Scientist: The target is an archaeal DUF1937 domain-containing protein: MIEYLATPYTHENPFIMDFRAAVSDIIAADLMRQGRVIFAPITMCHPLATKYKLPQDWKFWGKFDEEFIKICGKLLVITLKGWKESTGVTAEIKLAKKYEIPIEYIDPEPYIKL

The starting binder is this nanobody, numbered sequentially along its chain: QVQLQESGGGLVQAGGSLRLSCAASGTIRLKYGDGWYRQAPGKEREFVATISVLGRTAYADSVKGRFTISRDNAKNTVYLQMNSLKPEDTAVYYCAVEPLPLDDDDIIIYYWGQGTQVTVSS

Computed backbone of the complex, before any changes:
């Protein structure tokens, strides 16, 4: 069963997008270490978008991400600050409800504090 | 706790170069970024350069084209290469681990180094 890891991402400040992508990376790695099958769209898309200057918003990535949501068994939502206002996360939650996929919320605090 | 130690400061003639290093000790999980700041006598501490957790850089206008920030993750060390130095670059230079600006807490805690003196003579 594939678990889809949703992270707030798009922001006008690219340093915040870098941070958000790093949070996705660390949480995905931790869940994979536990033996879970994770798809982390931000971990895949951020390096591609940054290196090759692809759009970084839901308008561009939404079709790609929806196809993965259709085949996943669980949506994991990282509740990083800004997640409620995130267009991408909001859309992913709506798609998970549409496809009757369970939603689990992950507190990022243990991963980001020094 | 994280401890930051700067090195590489000193006296240099205008037009010269210096490379500052900032070594971190202790456990650093995920940081927002690393930065260099400076403080001249009688002035407030000012931003110089920053590097994000994923390597994106930004510079103060006064140092663009002359200074380069970089990081060696294997050594847990951040560098500031300073070229074409001017007398107005004279200051104590501090490295810092920078907090995420989106935190709702009223308290912003930076981890600062001790500082290293850079003096540029004419």
């Amino acid at each position: 069963m594939i678990e889809y890891l949703a992270t707030p991402y798009t922001h006008e400040n690219p340093f915040i997008m870098d941070f958000r992508a790093a949070v996705s990376d660390i949480i995905a790695a931790d869940l994979m270490r536990q033996g879970r099958v994770i798809f982390a769209p931000i971990t895949m898309c951020h390096p591609l978008a940054t290196k090759y200057k692809l759009p970084q918003d839901w308008k561009f990535w939404g079709k790609f991400d929806e196809e993965f949501i259709k085949i996943c068994g669980k949506l994991l939502v990282i509740t990083l600050k800004g997640w409620k206002e995130s267009t991408g996360v909001t859309a992913e939650i709506k798609l998970a409800k549409k496809y009757e996929i369970p939603i689990e919320y992950i507190d990022p605090e243990p991963y980001i504090k020094l | 706790q994280v401890q930051l130690q700067e090195s590489g400061g000193g006296l240099v003639q205008a037009g010269g170069s210096l490379r500052l290093s900032c070594a971190a000790s202790g456990t650093i999980r995920l940081k927002y970024g690393d930065g260099w700041y400076r403080q001249a006598p009688g002035k407030e501490r000012e931003f110089v350069a920053t590097i994000s957790v994923l390597g994106r850089t930004a510079y103060a206008d006064s140092v663009k084209g002359r200074f380069t920030i970089s990081r060696d993750n294997a050594k847990n060390t951040v560098y500031l290469q300073m070229n074409s130095l001017k007398p107005e670059d004279t200051a104590v230079y501090y490295c810092a681990v920078e907090p995420l600006p989106l935190d709702d807490d009223d308290i912003i805690i930076y981890y600062w180094g001790q500082g290293t003196q850079v003096t540029v003579s004419s």

All structures and binding outcomes here are computed rather than measured.

In the first trial, what do K31Y, V53A and R56W in the binder do to binding?

Colleague: Predicted binding falls sharply. Binder K31 only grazes target F19, but V53 rests against D18 and A22. R56 lies against target P14, F15 and D18, with a hydrogen bond to the P14 backbone and a salt bridge to D18. The variant has no reliable pose. Losing the arginine's charge is a plausible cause, though the mutations are not separated.

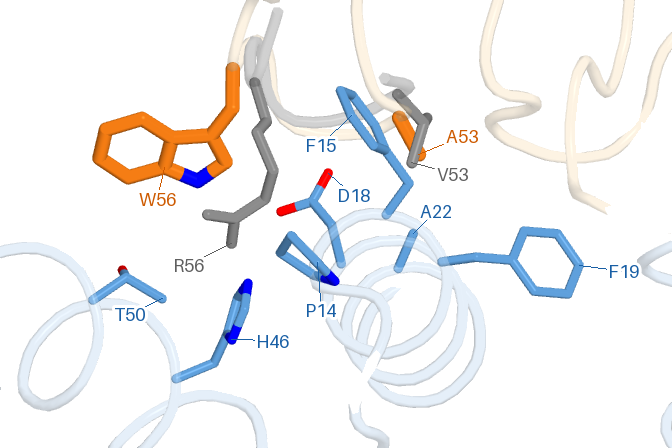
R56W and V53A near target P14, F15, D18 and A22, with old side chains gray, new ones orange and target residues blue. The close-ups each come from a single predicted structure, whose polar contacts are dashed; a bond that most other predictions lack is treated as absent in the text.

Scientist: Is D104E bad news for binding?

Colleague: It is predicted to be neither good nor bad, so the starting design stays. In the binder's CDR3, D104 forms a salt bridge with target K81, whereas the longer glutamate hardly meets it. That bridge therefore seems to contribute little.

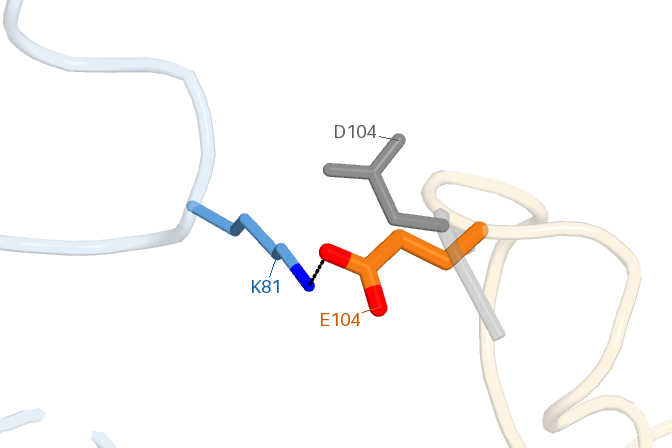
D104E beside target K81, with the old binder laid onto the new pose.

Scientist: Do Y32Q, S52T, V53I and L102F disrupt association with the target?

Colleague: Yes, the predicted disruption is severe. Binder Y32 and L102 only brush the target, while in CDR2, S52 hydrogen-bonds to target D18 and V53 sits against D18 and A22. Extra methyl groups might crowd that helix, but there is no dependable pose to confirm it.

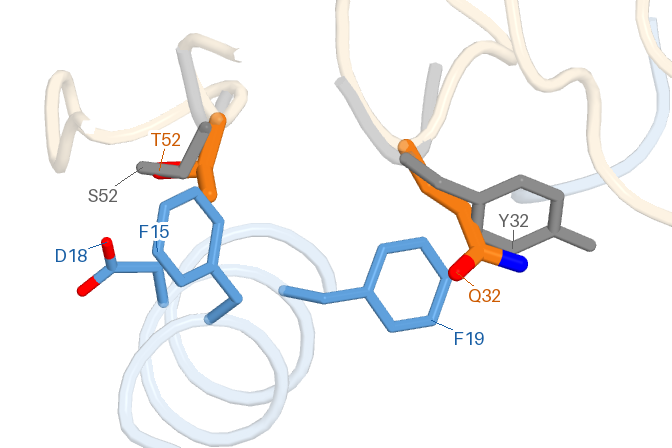
Y32Q and S52T near target F15, D18 and F19, with the variant laid onto the earlier pose.

Scientist: In the model, do L30F, Y32N, I51P and L102N tighten or loosen the complex?

Colleague: They loosen the modelled complex greatly, leaving its arrangement uncertain. Of these binder residues, only L30 in CDR1 is well engaged, against hydrophobic target residues F19, A22, V23, I26 and I112. A rigid ring may fit poorly there, or proline may distort CDR2.

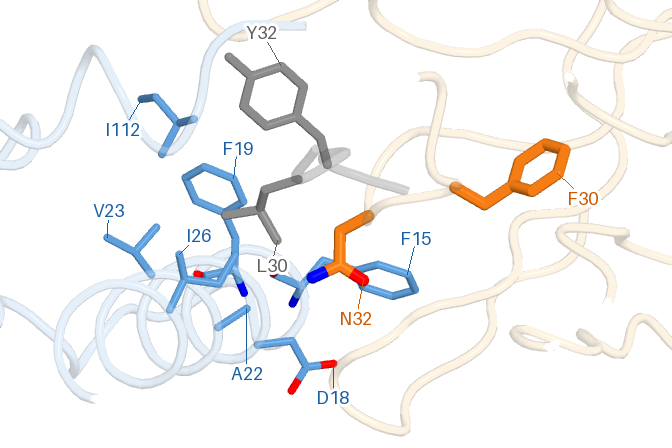
L30F and Y32N near target F19, A22, V23, I26 and I112, with the variant laid onto the earlier pose.

Scientist: Summarise the binding consequence of R29E, L100V and D104S.

Colleague: Predicted binding is reduced. Binder R29 loses its hydrogen bond to the backbone of target P110, and glutamate only skims target Y111. Serine at 104 gives up the K81 salt bridge and barely reaches target H11. V100 gains a contact with target I112, which apparently does not compensate.

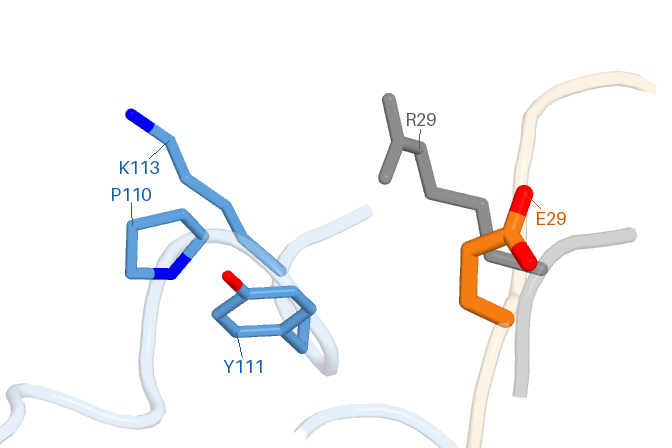
R29E near target P110, Y111 and K113.

Scientist: Are R56N, A58G and D103E bad news for the binder?

Colleague: Yes, very bad in the prediction, and no trustworthy pose emerges. Binder D103 scarcely touches target K81. However, asparagine cannot reproduce R56's salt bridge to target D18, and glycine removes the methyl that A58 sets against F15. Either CDR2 loss could matter.

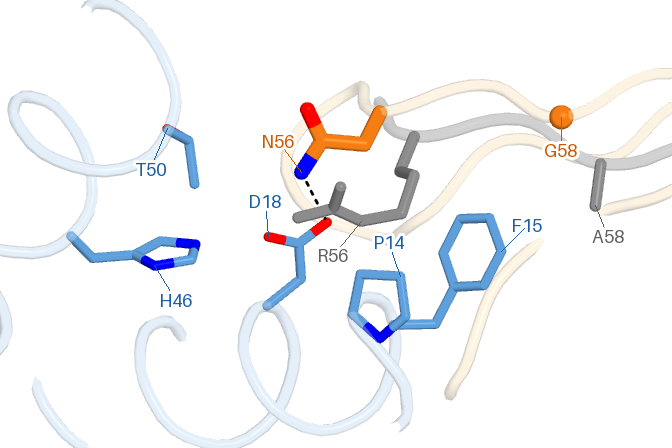
R56N and A58G near target P14, F15 and D18.

Scientist: Does I28L disrupt association?

Colleague: No, predicted association is essentially unaffected, and the mutation is not kept. Binder I28 leans on target L114, while leucine only grazes it, suggesting that this CDR1 contact is dispensable.

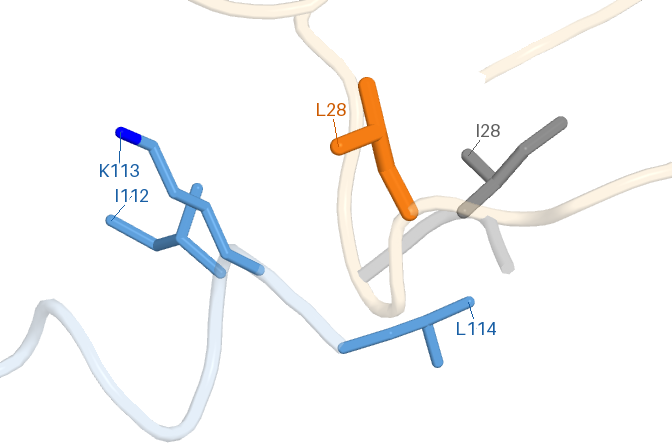
I28L near target I112, K113 and L114, with the old binder laid onto the new pose.

Scientist: Does K31P tighten or loosen the complex?

Colleague: It tightens the modelled complex and gives the best design so far. Where lysine only brushes target F19, proline nestles against F19, A22, V23 and I26. A compact, uncharged ring probably suits this hydrophobic helix face. Its neighbours adjust too. Binder Y32 gains packing and a hydrogen bond to the backbone at target I112, while L30 leaves A22 and V23, and R29 loses its bond to P110.

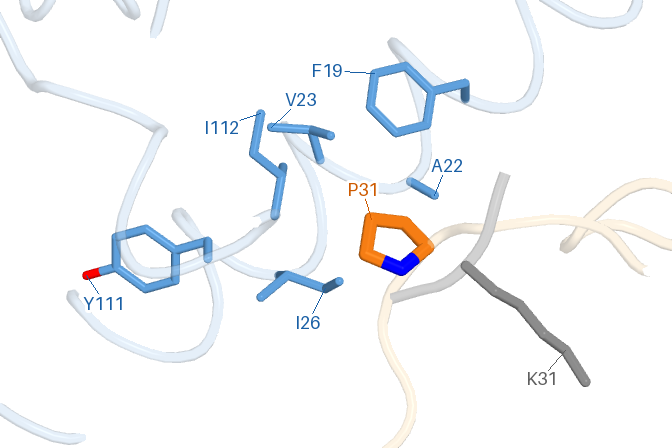
K31P near target F19, A22, V23 and I26.

Scientist: With P31 carried forward, what is the effect of S52W, R56K and Y111E?

Colleague: Predicted binding is greatly reduced, and the variant cannot be placed reliably. Binder S52 fits against target F15 and D18, where tryptophan may be too large. Lysine keeps R56's charge but lacks its flat guanidinium group, and glutamate replaces the binder ring that touches target L114. Any of these could contribute.

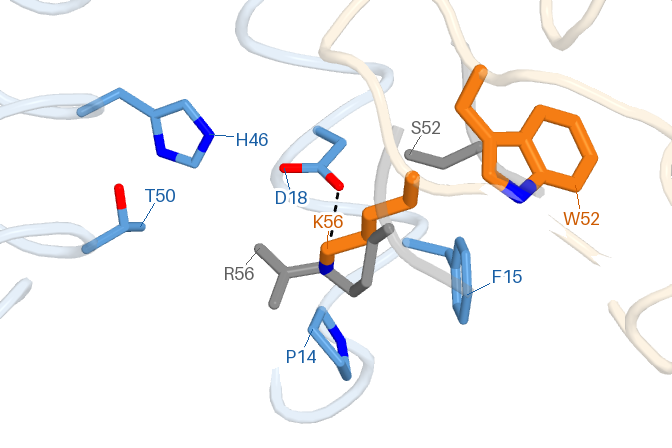
R56K and S52W near target P14, F15 and D18.

Scientist: Are R56L, L102Y and D103E bad news?

Colleague: Yes, binding is expected to weaken. Binder residue 102 trades target I16 for F19, L80, K81 and I112, and E103 gains a salt bridge to R20. Binder L54 also adds contacts along the helix. But L56, although still against target P14 and F15, loses the D18 salt bridge, which may outweigh those gains.

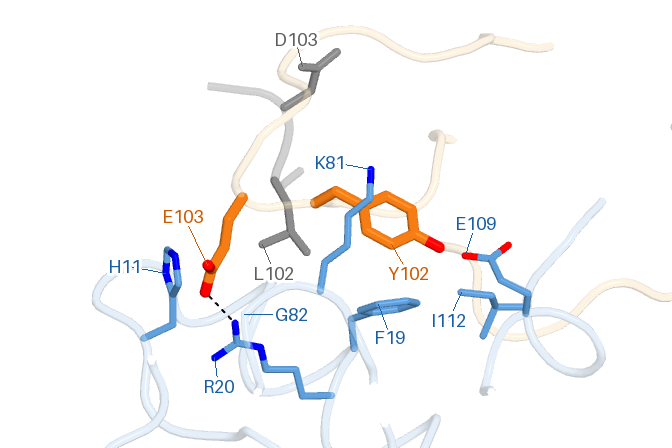
L102Y and D103E near target F19, R20, K81 and I112.

Scientist: Do L54E, T57V, L102I and Y110M disrupt association?

Colleague: Yes, severely in the model, with no credible pose. Beforehand, binder L54 rests on target D18, L102 on I16 and Y110 on L114, while T57 just skims F15. Glutamate at 54 would bring a negative charge beside D18, so repulsion is one possible explanation.

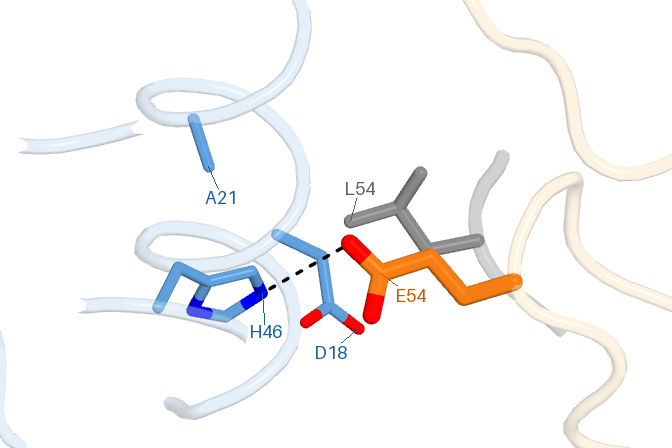
L54E near target D18, A21 and H46.

Scientist: Do L30Q, P31F, L54H and Y110L make the complex tighter or looser?

Colleague: Much looser, by prediction. Binder L30 now only grazes target Y111, but P31 occupies the patch formed by F19, A22, V23 and I26, where phenylalanine may not fit. The binder side chains touching target D18 and L114 also change. With the pose unresolved, the cause stays open.

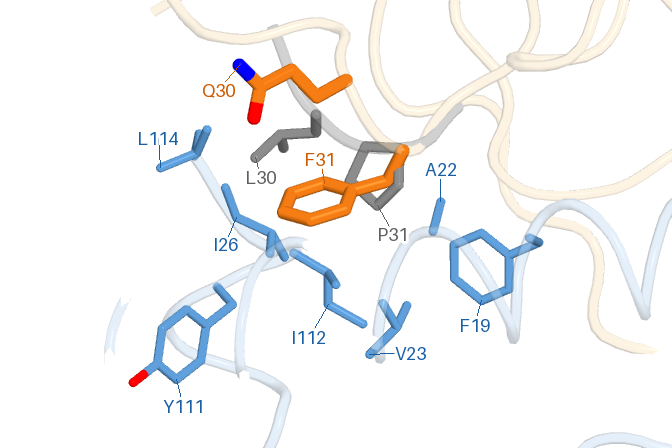
P31F and L30Q near target F19, A22, V23, I26 and Y111.

Scientist: Summarise the consequence of R56Y alone.

Colleague: Predicted binding is reduced. Tyrosine keeps the packing against target P14 and F15 but loses contact with D18, including the salt bridge. Binder L54 gains a backbone hydrogen bond to D18 and contacts with A21 and A22, yet the design still suffers. This echoes the trial containing R56L and suggests that arginine's pairing with D18 matters.

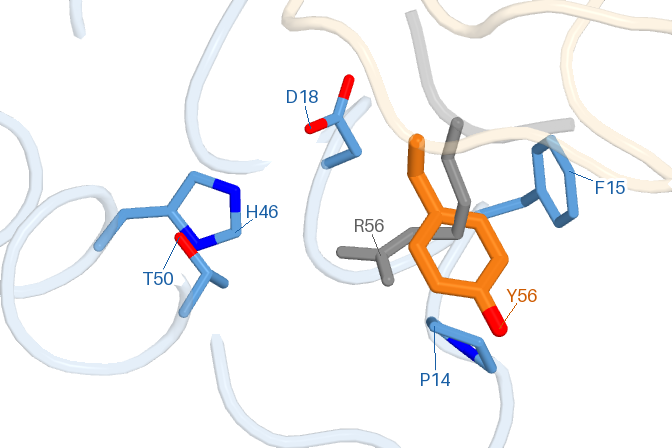
R56Y near target P14, F15 and D18.

Scientist: Are S52K, L100Y and P101I bad news for binding?

Colleague: Yes, predicted binding is far weaker. Binder K52 still meets target F15 but loses serine's hydrogen bond to D18 and forms no salt bridge, so a nearby positive charge seems insufficient. In CDR3, residue 100 stays on target F19, while 101 nearly lets go of I16. Binder Y32 also loses its hold on target I112.

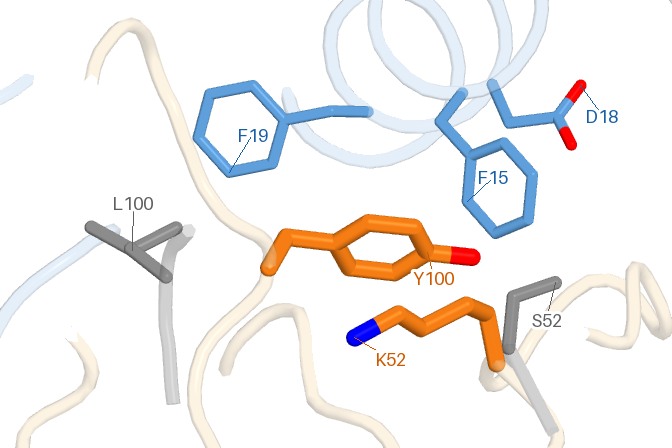
L100Y and S52K near target F15, D18 and F19, with the old binder laid onto the new pose.

Scientist: Do Y32L, A58E, D103S and D105E disrupt association?

Colleague: No, predicted association is promoted, making this the best design so far. The pose shifts, and binder residue 32 moves from target F19, I112 and L114 to F15 and I16, a hydrophobic pair that should suit leucine. Binder L30 gains target F19 and a backbone-to-backbone hydrogen bond with I112, while P31 leaves F19, V23 and I26.

Binder residue 58 still touches target F15, 103 still grazes K81, and 105 has no steady partner. The CDR1 rearrangement may explain the gain, but no mutation is isolated.

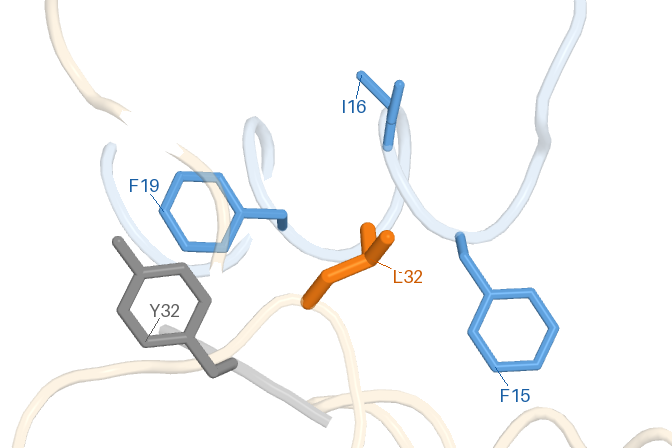
Y32L near target F15, I16 and F19, with the old binder laid onto the new pose.

Scientist: On that design, does L30F tighten or loosen the complex?

Colleague: It loosens the modelled complex greatly. Phenylalanine keeps leucine's contacts with target F19, I26 and I112 and adds A22, but the backbone hydrogen bond to I112 disappears. New contacts from binder T27 to target L114 and from L100 to I112 do not rescue it. The larger ring may push the backbones out of alignment.

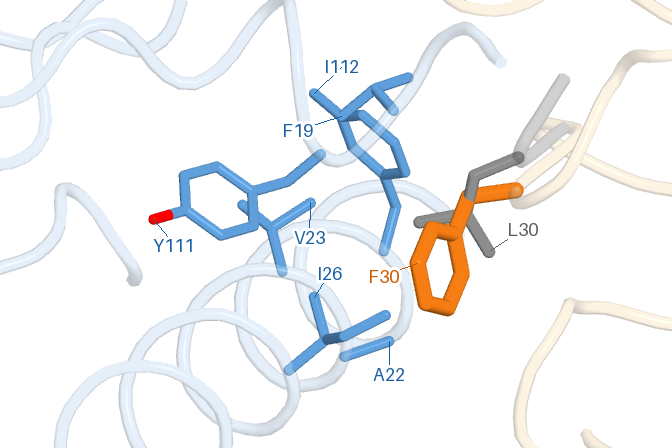
L30F near target F19, A22, I26 and I112.

Scientist: What do I28M, S52F, V53I and L100F do to binding?

Colleague: Predicted binding drops steeply, with no convincing pose. Binder I28 is only lightly engaged, but S52 sits against target F15 and D18, V53 against D18 and A22, and L100 against F19. All three grow, and phenylalanine at 52 lacks the hydroxyl that bonds to D18. Crowding and that lost bond are both plausible causes.

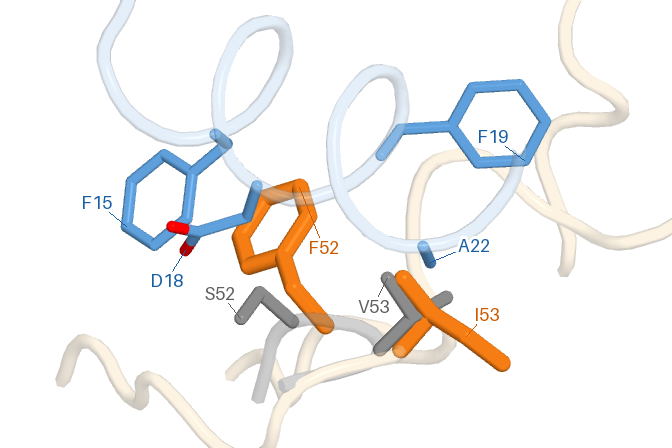
V53I and S52F near target F15, D18, F19 and A22.

Scientist: Are I28S, P99R and P101D bad news?

Colleague: No, they are good news for predicted binding, and this becomes the best design so far. Where binder I28 only brushes the target's tail, S28 forms a backbone-to-backbone hydrogen bond with L114. Neither R99 nor D101 has a steady target contact, and the prolines they replace have little or none. Binder E105, however, gains a salt bridge to target R20 and packing against K81, while D104 loses its K81 bridge. Removing the prolines may let CDR3 settle differently.

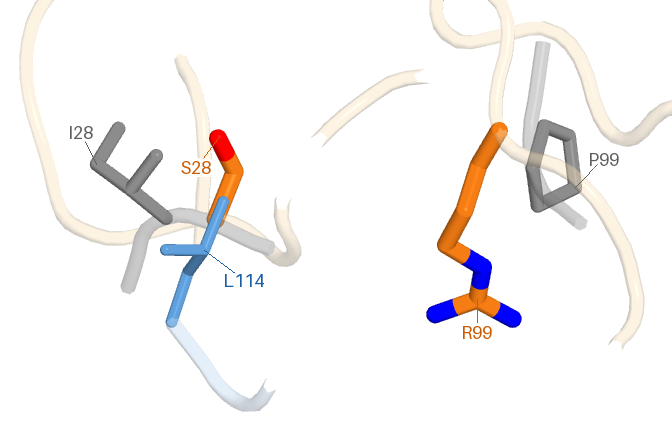
I28S and P99R, with target L114.

Scientist: From there, do S28I, E58A, R99L and E105D disrupt association?

Colleague: No, predicted association is about the same, so they are not kept. Binder I28 loses the backbone bond to target L114, A58 still meets F15, and residue 99 remains unengaged. D105 keeps the bridge to target R20 and exchanges K81 packing for a hydrogen bond to H11. Binder R29 loses a salt bridge with target E109 but gains contact with K113. None of the replaced side chains seems essential, although their effects could cancel.

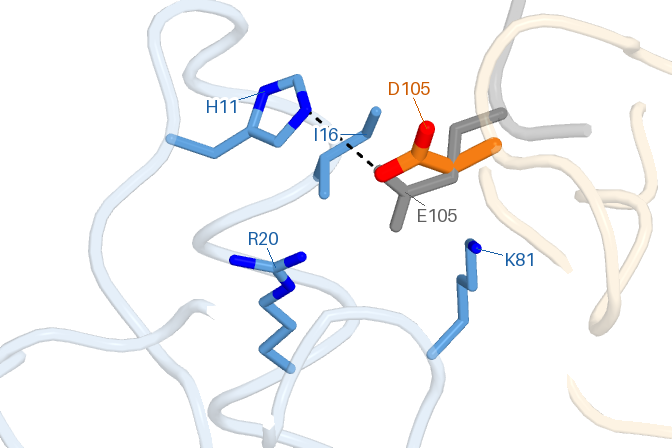
E105D near target H11, I16, R20 and K81.

Scientist: Which design is best overall?

Colleague: The one carrying I28S, K31P, Y32L, A58E, P99R, P101D, D103S and D105E. It is predicted to bind far better than the start, and its interface is modelled with confidence.

Its sequence is: QVQLQESGGGLVQAGGSLRLSCAASGTSRLPLGDGWYRQAPGKEREFVATISVLGRTEYADSVKGRFTISRDNAKNTVYLQMNSLKPEDTAVYYCAVERLDLSDEDIIIYYWGQGTQVTVSS

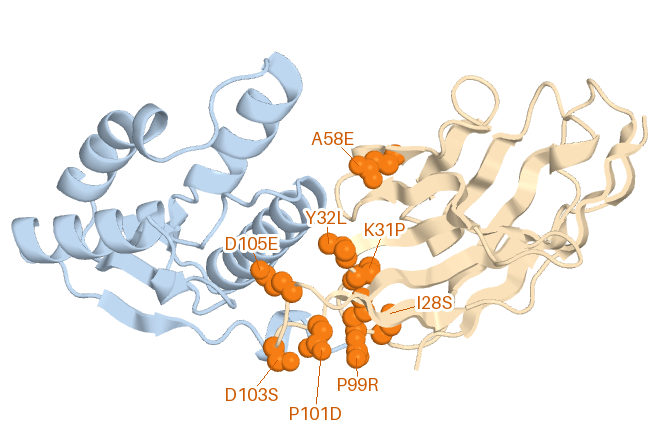
The whole final complex, with the target pale blue, the binder pale orange and side chains that differ from the start as orange spheres.

Scientist: What does this target want from a binder?

Colleague: The predictions favor a close fit between CDR2 and the target helix carrying F15, D18 and A22. That means a small hydrogen-bonding serine at binder position 52 and arginine at 56, both engaging D18, with aliphatic V53 and L54 alongside. Binder T50 and either alanine or glutamate at 58 help cover F15.

In CDR1, they favor leucine at 30 against target F19, I26 and I112, with backbone hydrogen bonding to the target's tail. Proline at 31 is the only improvement seen in isolation, although its contacts change with the later pose. Leucine at 32, against target F15 and I16, succeeds as part of a group. In CDR3, the favored design sets L100 and L102 against target I16, F19 and I112, and an acidic residue at 105 beside R20.

The predictions argue against phenylalanine at binder position 30 and against replacing R56. Less directly, since these come only in combinations, they disfavor larger residues at 52 and an acid at 54. Extra contacts alone do not ensure better predicted binding, particularly when a bond to target D18 or the I112 backbone is lost in exchange.